Mutations in a minibinder against microsporidian LSm1

The binder covers a largely hydrophobic surface of the U6 snRNA-associated Sm-like protein LSm1 from Microsporidia. This surface comprises an exposed β-strand edge, a short helix on one side of it, and a sheet face bearing aromatic and aliphatic side chains on the other.

Target sequence: MNSTLSGTKDYEIFLDNHVVIYLHDGRYMYGVLRSFDQFNNITLEQTVCRIFVGDEYAERRLGLYIIRGENIILIGVSRIKLRDLVKRDYEYVENKLTEVCQNRKI

Starting binder, 63 residues: PDEEALEEIEEIIEELKELAKQNKKKPVSIEINIKGYEIYIFINEFTPEAVEALRKILKLMIQ

Backbone model:
């Protein structure tokens, strides 16, 4: 494993970097980490929620966004490349995801 | 698509999944080097579920 294992309080390396956050409710959030506290509550700027279906994606910009530490499963430095993906309207991708879920029971 | 990077990702993920099964849900910090990308991840609760989320993130980084 190419890793260094350590405890908590490593959020400092993420400050002022583009990060990806995976939440307990299954959402992926992207943004710039501007602050954290001892409970890992964080503030993101330029926050974007992204959804994906096949080679298509959409995003919803949320601006300044606060995440409580208890909801965070994972935080990482985001260097996402969206090449070869087709950007669509949020409602378009959202509707496709809804159709996929509903059609599974047919 | 970078087939070598995709294979590296799957190898790393399978190793991490096995470690997560044996872990007591402890927090971990992980540094991954794939094809010149340095990726820094902190997981509050190291579980197989968190590792599956990481798989998705890594695949998006190398597209």
């Amino acid at each position: 494993m190419n890793s260094t294992l350590s405890g908590t309080k490593d959020y400092e390396i993420f400050l002022d970097n583009h990060v990806v956050i995976y939440l307990h409710d299954g959402r992926y959030m992207y943004g710039v980490l501007r602050s954290f506290d001892q409970f890992n509550n964080i503030t993101l700027e330029q926050t974007v929620c992204r959804i994906f279906v096949g080679d298509e994606y959409a995003e919803r910009r949320l601006g300044l966004y606060i995440i409580r530490g208890e909801n965070i499963i994972l935080i990482g430095v985001s260097r996402i490349k969206l090449r070869d993906l087709v950007k669509r309207d949020y409602e378009y991708v959202e509707n496709k995801l809804t159709e996929v879920c509903q059609n599974r029971k047919i | 698509p970078d087939e070598e990077a995709l294979e590296e990702i799957e190898e790393i993920i399978e190793e991490l999944k096995e470690l997560a099964k044996q872990n007591k849900k402890k927090p971990v910090s992980i540094e991954i080097n794939i094809k010149g990308y340095e990726i820094y991840i902190f997981i509050n609760e190291f579980t197989p579920e968190a590792v599956e989320a990481l798989r998705k993130i890594l695949k998006l980084m190398i597209q």

In the starting design, the binder's second strand pairs with the target's edge strand, through backbone hydrogen bonds from binder Y40, F42 and N44 to target V77, I75 and I73, respectively. The binder's second helix lies across the sheet, where its A53, K56, I57 and L60 together cover target V20, Y22, Y28, F52, L74 and I80.

All structures and all changes in binding described here come from computation, not from experiment. At each step, a script mutates the current lead, initially the starting design, and the variant is compared with that lead. Mutations always refer to the binder.

Step 1. F42W+A53L is predicted to be deleterious. In the current lead, binder F42 rests against target Y11, F14 and I75, and binder A53 sits against target Y22 and Y28. The variant cannot be placed on the target reliably, so its contacts are unknown. Both mutations add bulk within the interface, which makes crowding plausible, but neither is tested alone. The starting design is retained.

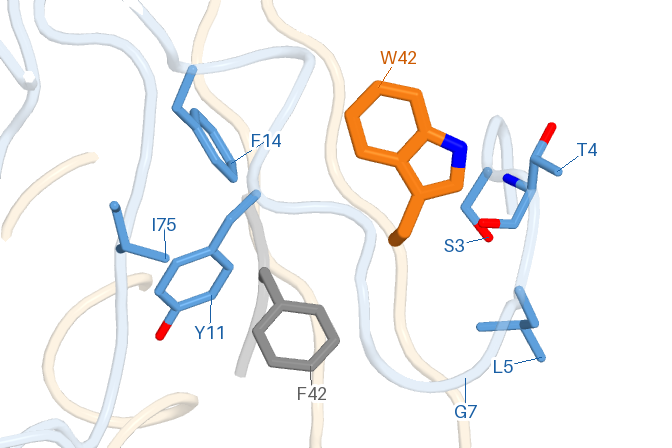
F42W near target Y11, F14 and I75, with the variant overlaid on the earlier design's pose and, as in all close-ups, the old side chain gray, the new one orange and target residues blue. Here and below, any dashes link polar atoms that lie close in one sampled model; some don't hold up in repeat predictions, and the text doesn't count them.

Step 2. Y40W+N44T is predicted to be neutral. On the binder's pairing strand, tryptophan keeps the tyrosine's contact with target I13 and also reaches F14. In the loop that follows, threonine packs against target I72 and hydrogen-bonds to the backbone of I72 and I73. Strand pairing persists at both positions, and the added contacts bring no evident net gain, so the lead is unchanged.

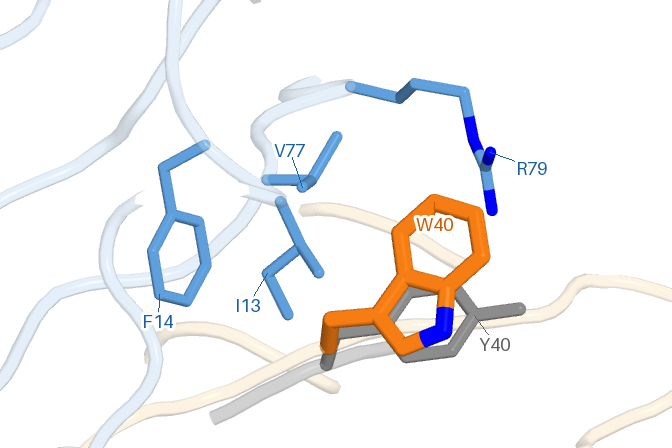
Y40W with target I13, F14, V77 and R79.

Step 3. For N44K alone, the predicted effect is neutral. The asparagine's hydrogen bond to the backbone of target I72 gives way to one from lysine to the backbone of G69, while the main chain stays paired with target I73. Trading one backbone partner for another may be a roughly even exchange. The mutation is not adopted at this step.

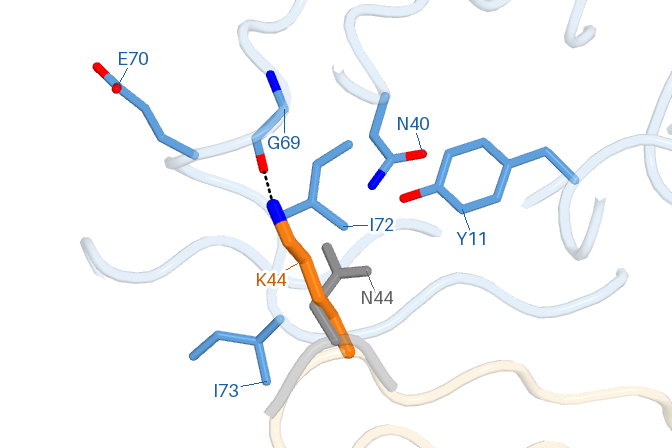
N44K with target G69, I72 and I73.

Step 4. F42Y+N44Q is predicted to be neutral. Tyrosine occupies the phenylalanine's place against target Y11, F14 and I75. Glutamine, longer than asparagine, hydrogen-bonds to target Y11 and N40 and to the backbone of G69 and I72. This richer network does not displace the current lead, perhaps because polar groups near the surface are already well satisfied by water.

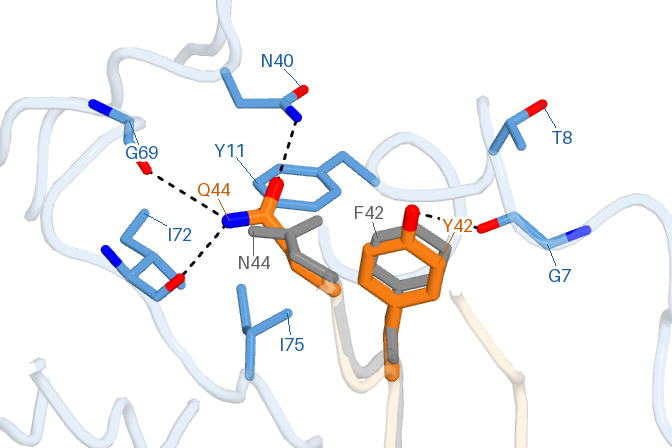
F42Y+N44Q with target Y11, N40, G69, I72 and I75.

Step 5. The pair N44L+L60S is predicted to be neutral. Leucine at binder position 44 replaces side-chain hydrogen bonding with packing against target N40, I72 and I73. Near the end of the binder's second helix, serine 60 loses the leucine's contact with target F52, but still touches I80 and gains a main-chain hydrogen bond with K81. Binder E45 also gains a hydrogen bond to target H24. Gains and losses may cancel, and the starting design remains the lead.

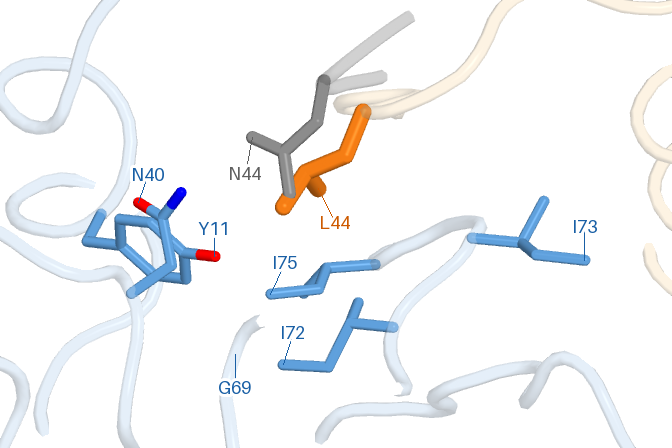
N44L with target N40, I72 and I73.

Step 6. Y40P is predicted to be strongly beneficial. Where tyrosine packed only against target I13, proline fits against I13, F14 and V77, and the backbone hydrogen bond with V77 survives. Proline often disrupts strands because it has no amide hydrogen, but its carbonyl can still accept a bond. Tryptophan also reached target F14 without evident benefit in step 2, so the likelier explanations are the close fit against V77 and the restraint that the ring places on the binder's backbone. This variant becomes the current lead.

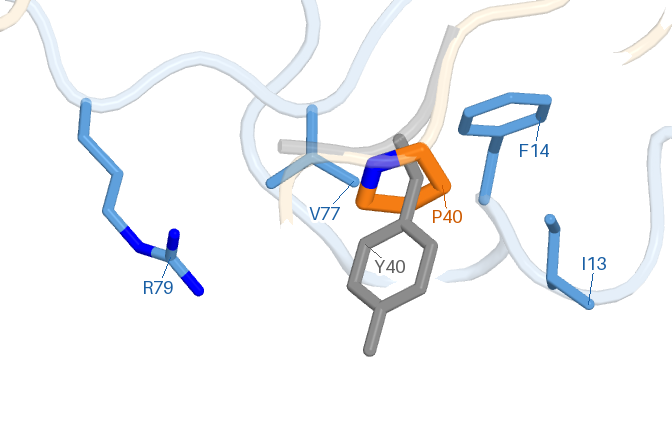
Y40P with target I13, F14 and V77.

Step 7. L60N is predicted to be deleterious. In the new lead, binder L60 packs against target F52 and I80 and forms a main-chain hydrogen bond with K81. Asparagine retains only the contact with F52. A polar amide is probably a poor match for this nonpolar patch. Serine was tolerated in step 5, but it held on to target I80 and K81 and came with a second mutation. The lead keeps L60.

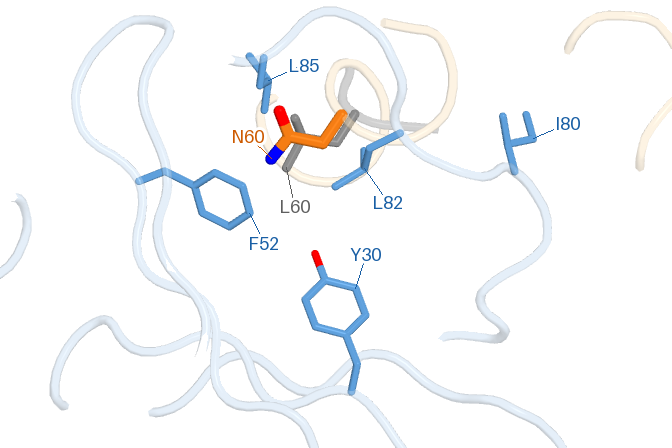
L60N with target Y30, F52, I80 and L85.

Step 8. P40Y+Q63N is predicted to be strongly deleterious. No dependable model of the complex emerges. The reversion removes the proline that fitted against target I13, F14 and V77, whereas the binder's terminal Q63 only grazed target K81, D84 and L85. Given step 6, losing proline probably accounts for much of the decline. The starting design did have a defined pose with tyrosine, however, so Q63N may contribute. Both mutations are discarded.

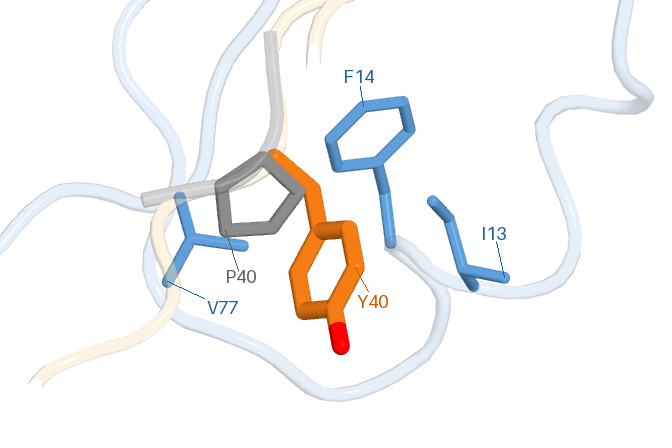
P40Y with target I13, F14 and V77.

Step 9. For E31H+I43Q, the prediction is a strongly deleterious effect. In the current lead, E31 on the binder's first strand shares a backbone hydrogen bond with target T4, and binder I43 packs against target L74. The variant's placement is too uncertain for its contacts to be read. Putting a polar glutamine in the middle of the hydrophobic strand interface is a plausible cause, although its effect cannot be separated from that of the histidine. The lead is unchanged.

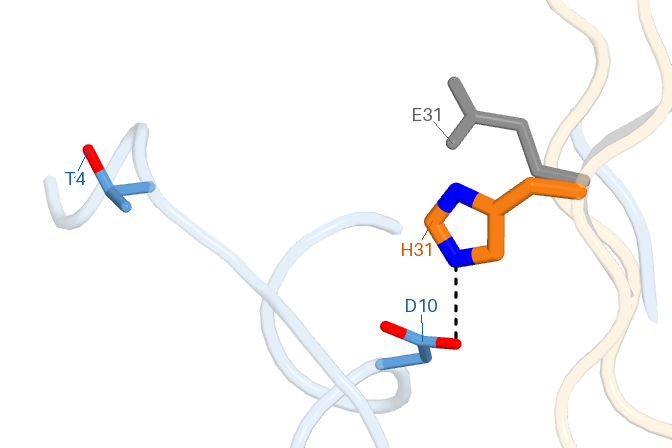
E31H with target T4 and D10.

Step 10. F42W+A53V is predicted to be strongly deleterious. Tryptophan touches the same target residues as the lead's phenylalanine (T8, K9, Y11, F14 and I75), and valine, like alanine, meets target Y22 and Y28. The losses appear elsewhere: binder N44 no longer hydrogen-bonds to target Y11, and binder L54 and K56 lose their packing against target L74 and Y28, respectively. The larger side chains may wedge the partners apart. As in step 1, both positions grow together, so neither can be singled out, and the variant is dropped.

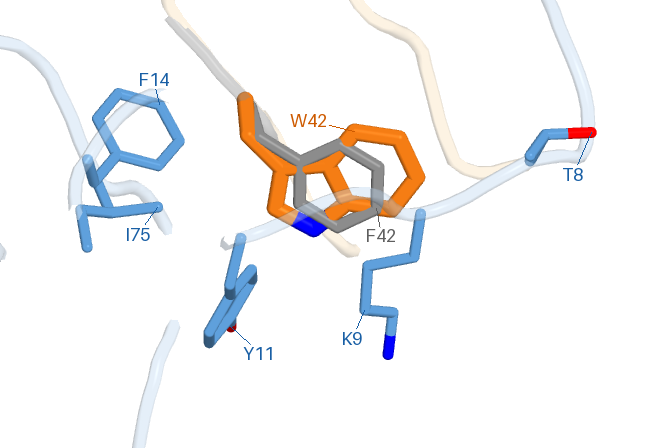
F42W with target T8, K9, Y11, F14 and I75.

Step 11. E38Q is predicted to be neutral. Although it lies on the binder's second strand, this residue makes no persistent contact with the target as either glutamate or glutamine. Its charge appears to matter little to the interface, and the lead keeps E38.

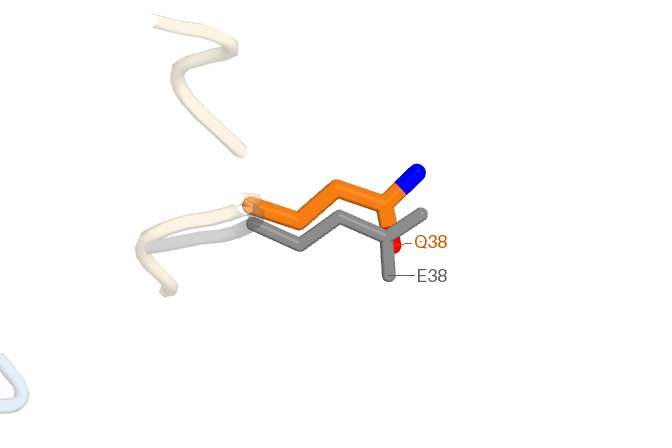
E38Q, with no target residue close enough to be drawn.

Step 12. N44K+M61Q is predicted to be beneficial. Lysine gives up the asparagine's hydrogen bonds to target Y11 and the I72 backbone, instead bonding to the G69 backbone and packing against I72. At the end of the binder's second helix, glutamine keeps the methionine's contact with target S78 and adds packing and a hydrogen bond to the backbone of R79. An amide may suit this polar loop better than methionine does. N44K was neutral in step 3, which hints at a role for M61Q, but that comparison used a lead without P40. Both mutations are carried forward in the new lead.

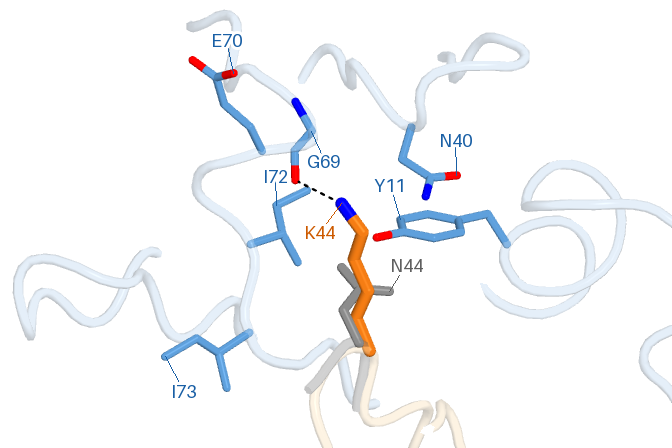
N44K with target Y11, G69, I72 and I73.

Step 13. L60Q is predicted to be deleterious. Glutamine preserves the leucine's contacts with target F52, I80 and K81 and adds a hydrogen bond to Y30, while binder K56 loses its packing against target Y28. The new bond may not repay the cost of placing an amide among nonpolar groups, in line with the asparagine of step 7. Leucine is retained.

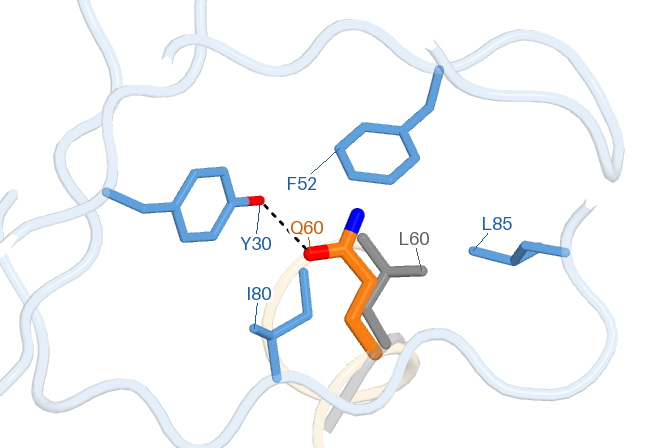
L60Q with target Y30, F52 and I80.

Step 14. The combination E49Q+L60V is predicted to be deleterious. Early in the binder's second helix, E49 packs against target Y22 and hydrogen-bonds to it, whereas glutamine makes no lasting contact. The shorter valine still touches target F52 and I80, but the main-chain bond with K81 is lost. The helix thus loses an anchor at each end, and either loss could explain the result. Neither mutation is kept.

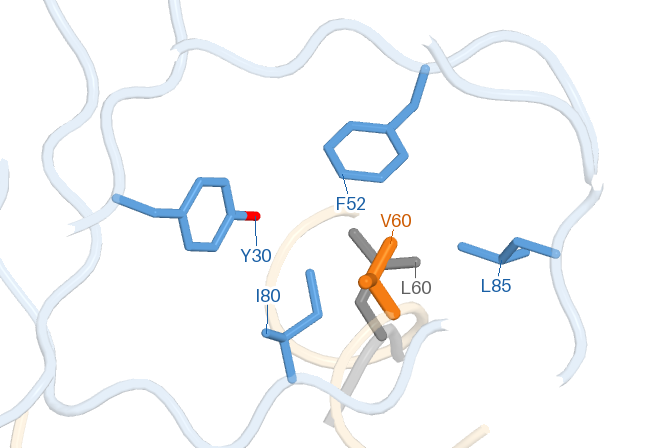
L60V with target Y30, F52, I80 and L85.

Step 15. I57T+L60Y is predicted to be strongly deleterious. Binder I57 spans target V20, Y28 and L74, but the smaller, polar threonine reaches only V20. Tyrosine at position 60 keeps target F52 and I80 and extends to L85, yet loses the backbone bond with K81. Some packing against target L74 appears elsewhere, while binder E45 and E49 lose their hydrogen bonds to target H24 and Y22. This pattern suggests that the helix shifts on the sheet, through either mutation or both. The current lead stands.

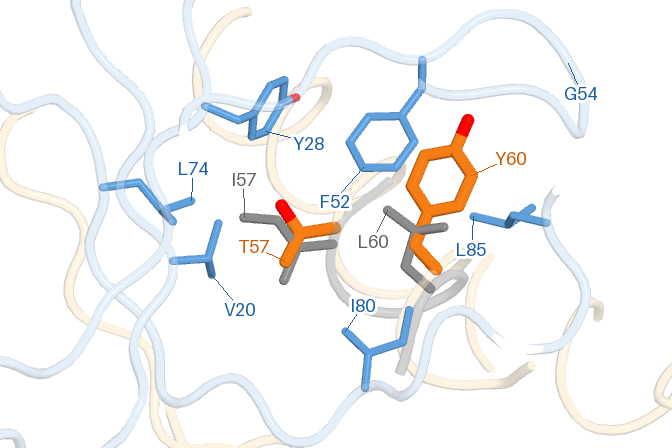
I57T+L60Y with target V20, Y28, F52, L74, I80 and L85.

Step 16. P40E is predicted to be strongly deleterious. Glutamate touches target I13 and F14 and keeps the backbone bond with V77, but lacks the proline's packing against V77, as did tyrosine and tryptophan. It also brings a charge to a hydrophobic site and removes the ring's restraint on the backbone. New contacts with target M1 and S6 do not appear to compensate, and proline stays.

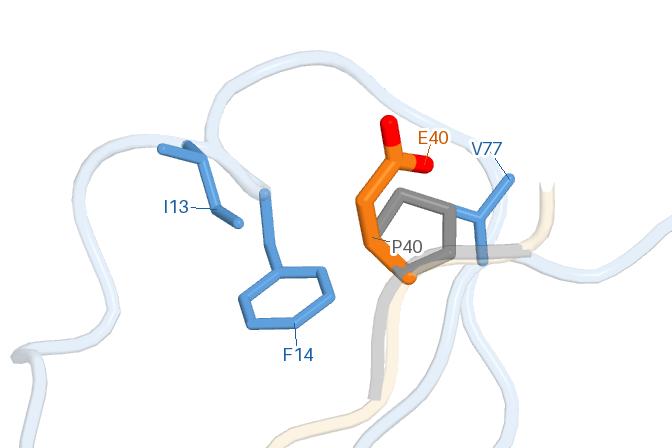
P40E with target I13, F14 and V77.

Step 17. On its own, F42Y is predicted to be neutral. Both rings pack against target D10, Y11, F14 and I75, and the strand pairing is maintained. The added hydroxyl finds no hydrogen-bonding partner on the target. Together with step 4, this suggests that the site has room for the hydroxyl but gains nothing from it. The lead keeps F42.

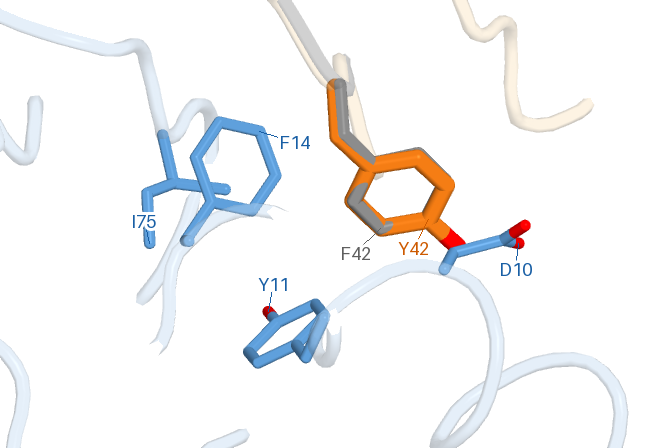
F42Y with target D10, Y11, F14 and I75.

Step 18. E49R+K56L is predicted to be beneficial. Like the glutamate, arginine hydrogen-bonds to target Y22, and its longer side chain also bonds to the H24 backbone and packs against H24 and I73. Leucine keeps the lysine's contact with target Y28 and adds F52, while binder L60 now reaches target L85. A long hydrogen-bond donor at the polar rim and a nonpolar residue against the aromatic rings both make chemical sense, but their contributions are not resolved. Both mutations are adopted.

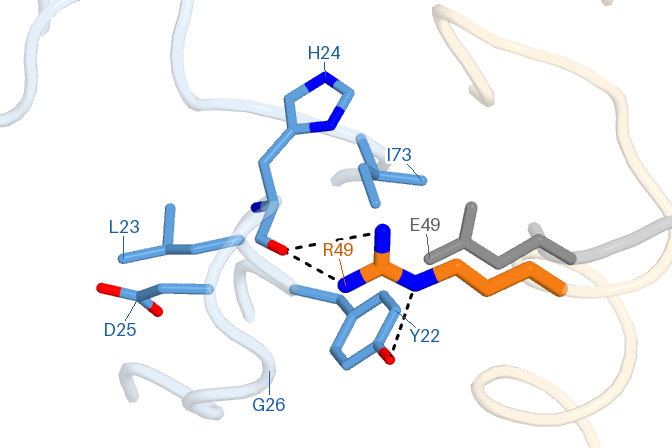
E49R with target Y22, H24 and I73.

The best design overall is the product of step 18 and carries Y40P+N44K+E49R+K56L+M61Q. Its interface is modelled with confidence, and it is predicted to bind far better than the starting design.

Final binder: PDEEALEEIEEIIEELKELAKQNKKKPVSIEINIKGYEIPIFIKEFTPRAVEALRLILKLQIQ

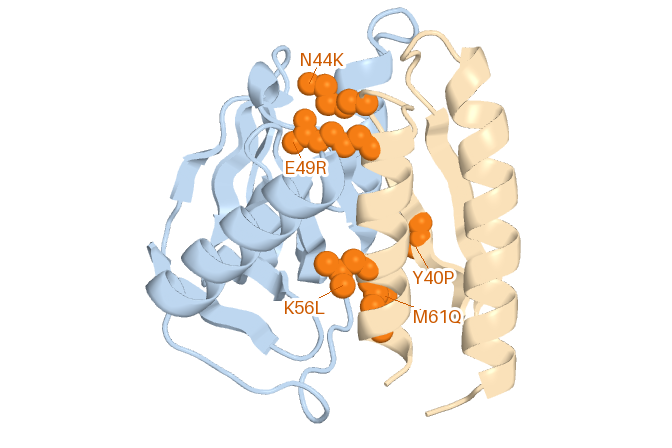
The whole final complex, with the target in pale blue, the binder in pale orange and the side chains that differ from the starting design as orange spheres.

Against this target, the predictions favor a binder strand paired with the edge running from target I73 to V77. The clearest preference is for proline at binder position 40, against target I13, F14 and V77. Phenylalanine or tyrosine serves at binder position 42, beside target Y11, F14 and I75, and the best design keeps a hydrophobic I43 over target L74. Binder position 44 appears permissive, with its main chain pairing with target I73 whichever of the tested side chains it carries.

On the binder's helix, the predictions favor a small A53 against target Y22 and Y28, and aliphatic L56, I57 and L60 over the patch formed by target V20, Y28, F52 and I80. Long polar side chains suit the margins, with binder R49 toward target Y22 and H24, and binder Q61 beside target S78, although its bond to R79 is absent from the final model. Apart from the leucine at 60, these helix preferences rest on paired mutations.

The changes to avoid in the binder are glutamate or a return to tyrosine at position 40, an amide at position 60, and enlarging positions 42 and 53 together. Polar replacements for I43 and I57 are also suspect, though neither is tested alone. Extra hydrogen bonds do not by themselves reliably improve predicted binding, and the predictions favor keeping the strand pairing and hydrophobic packing intact.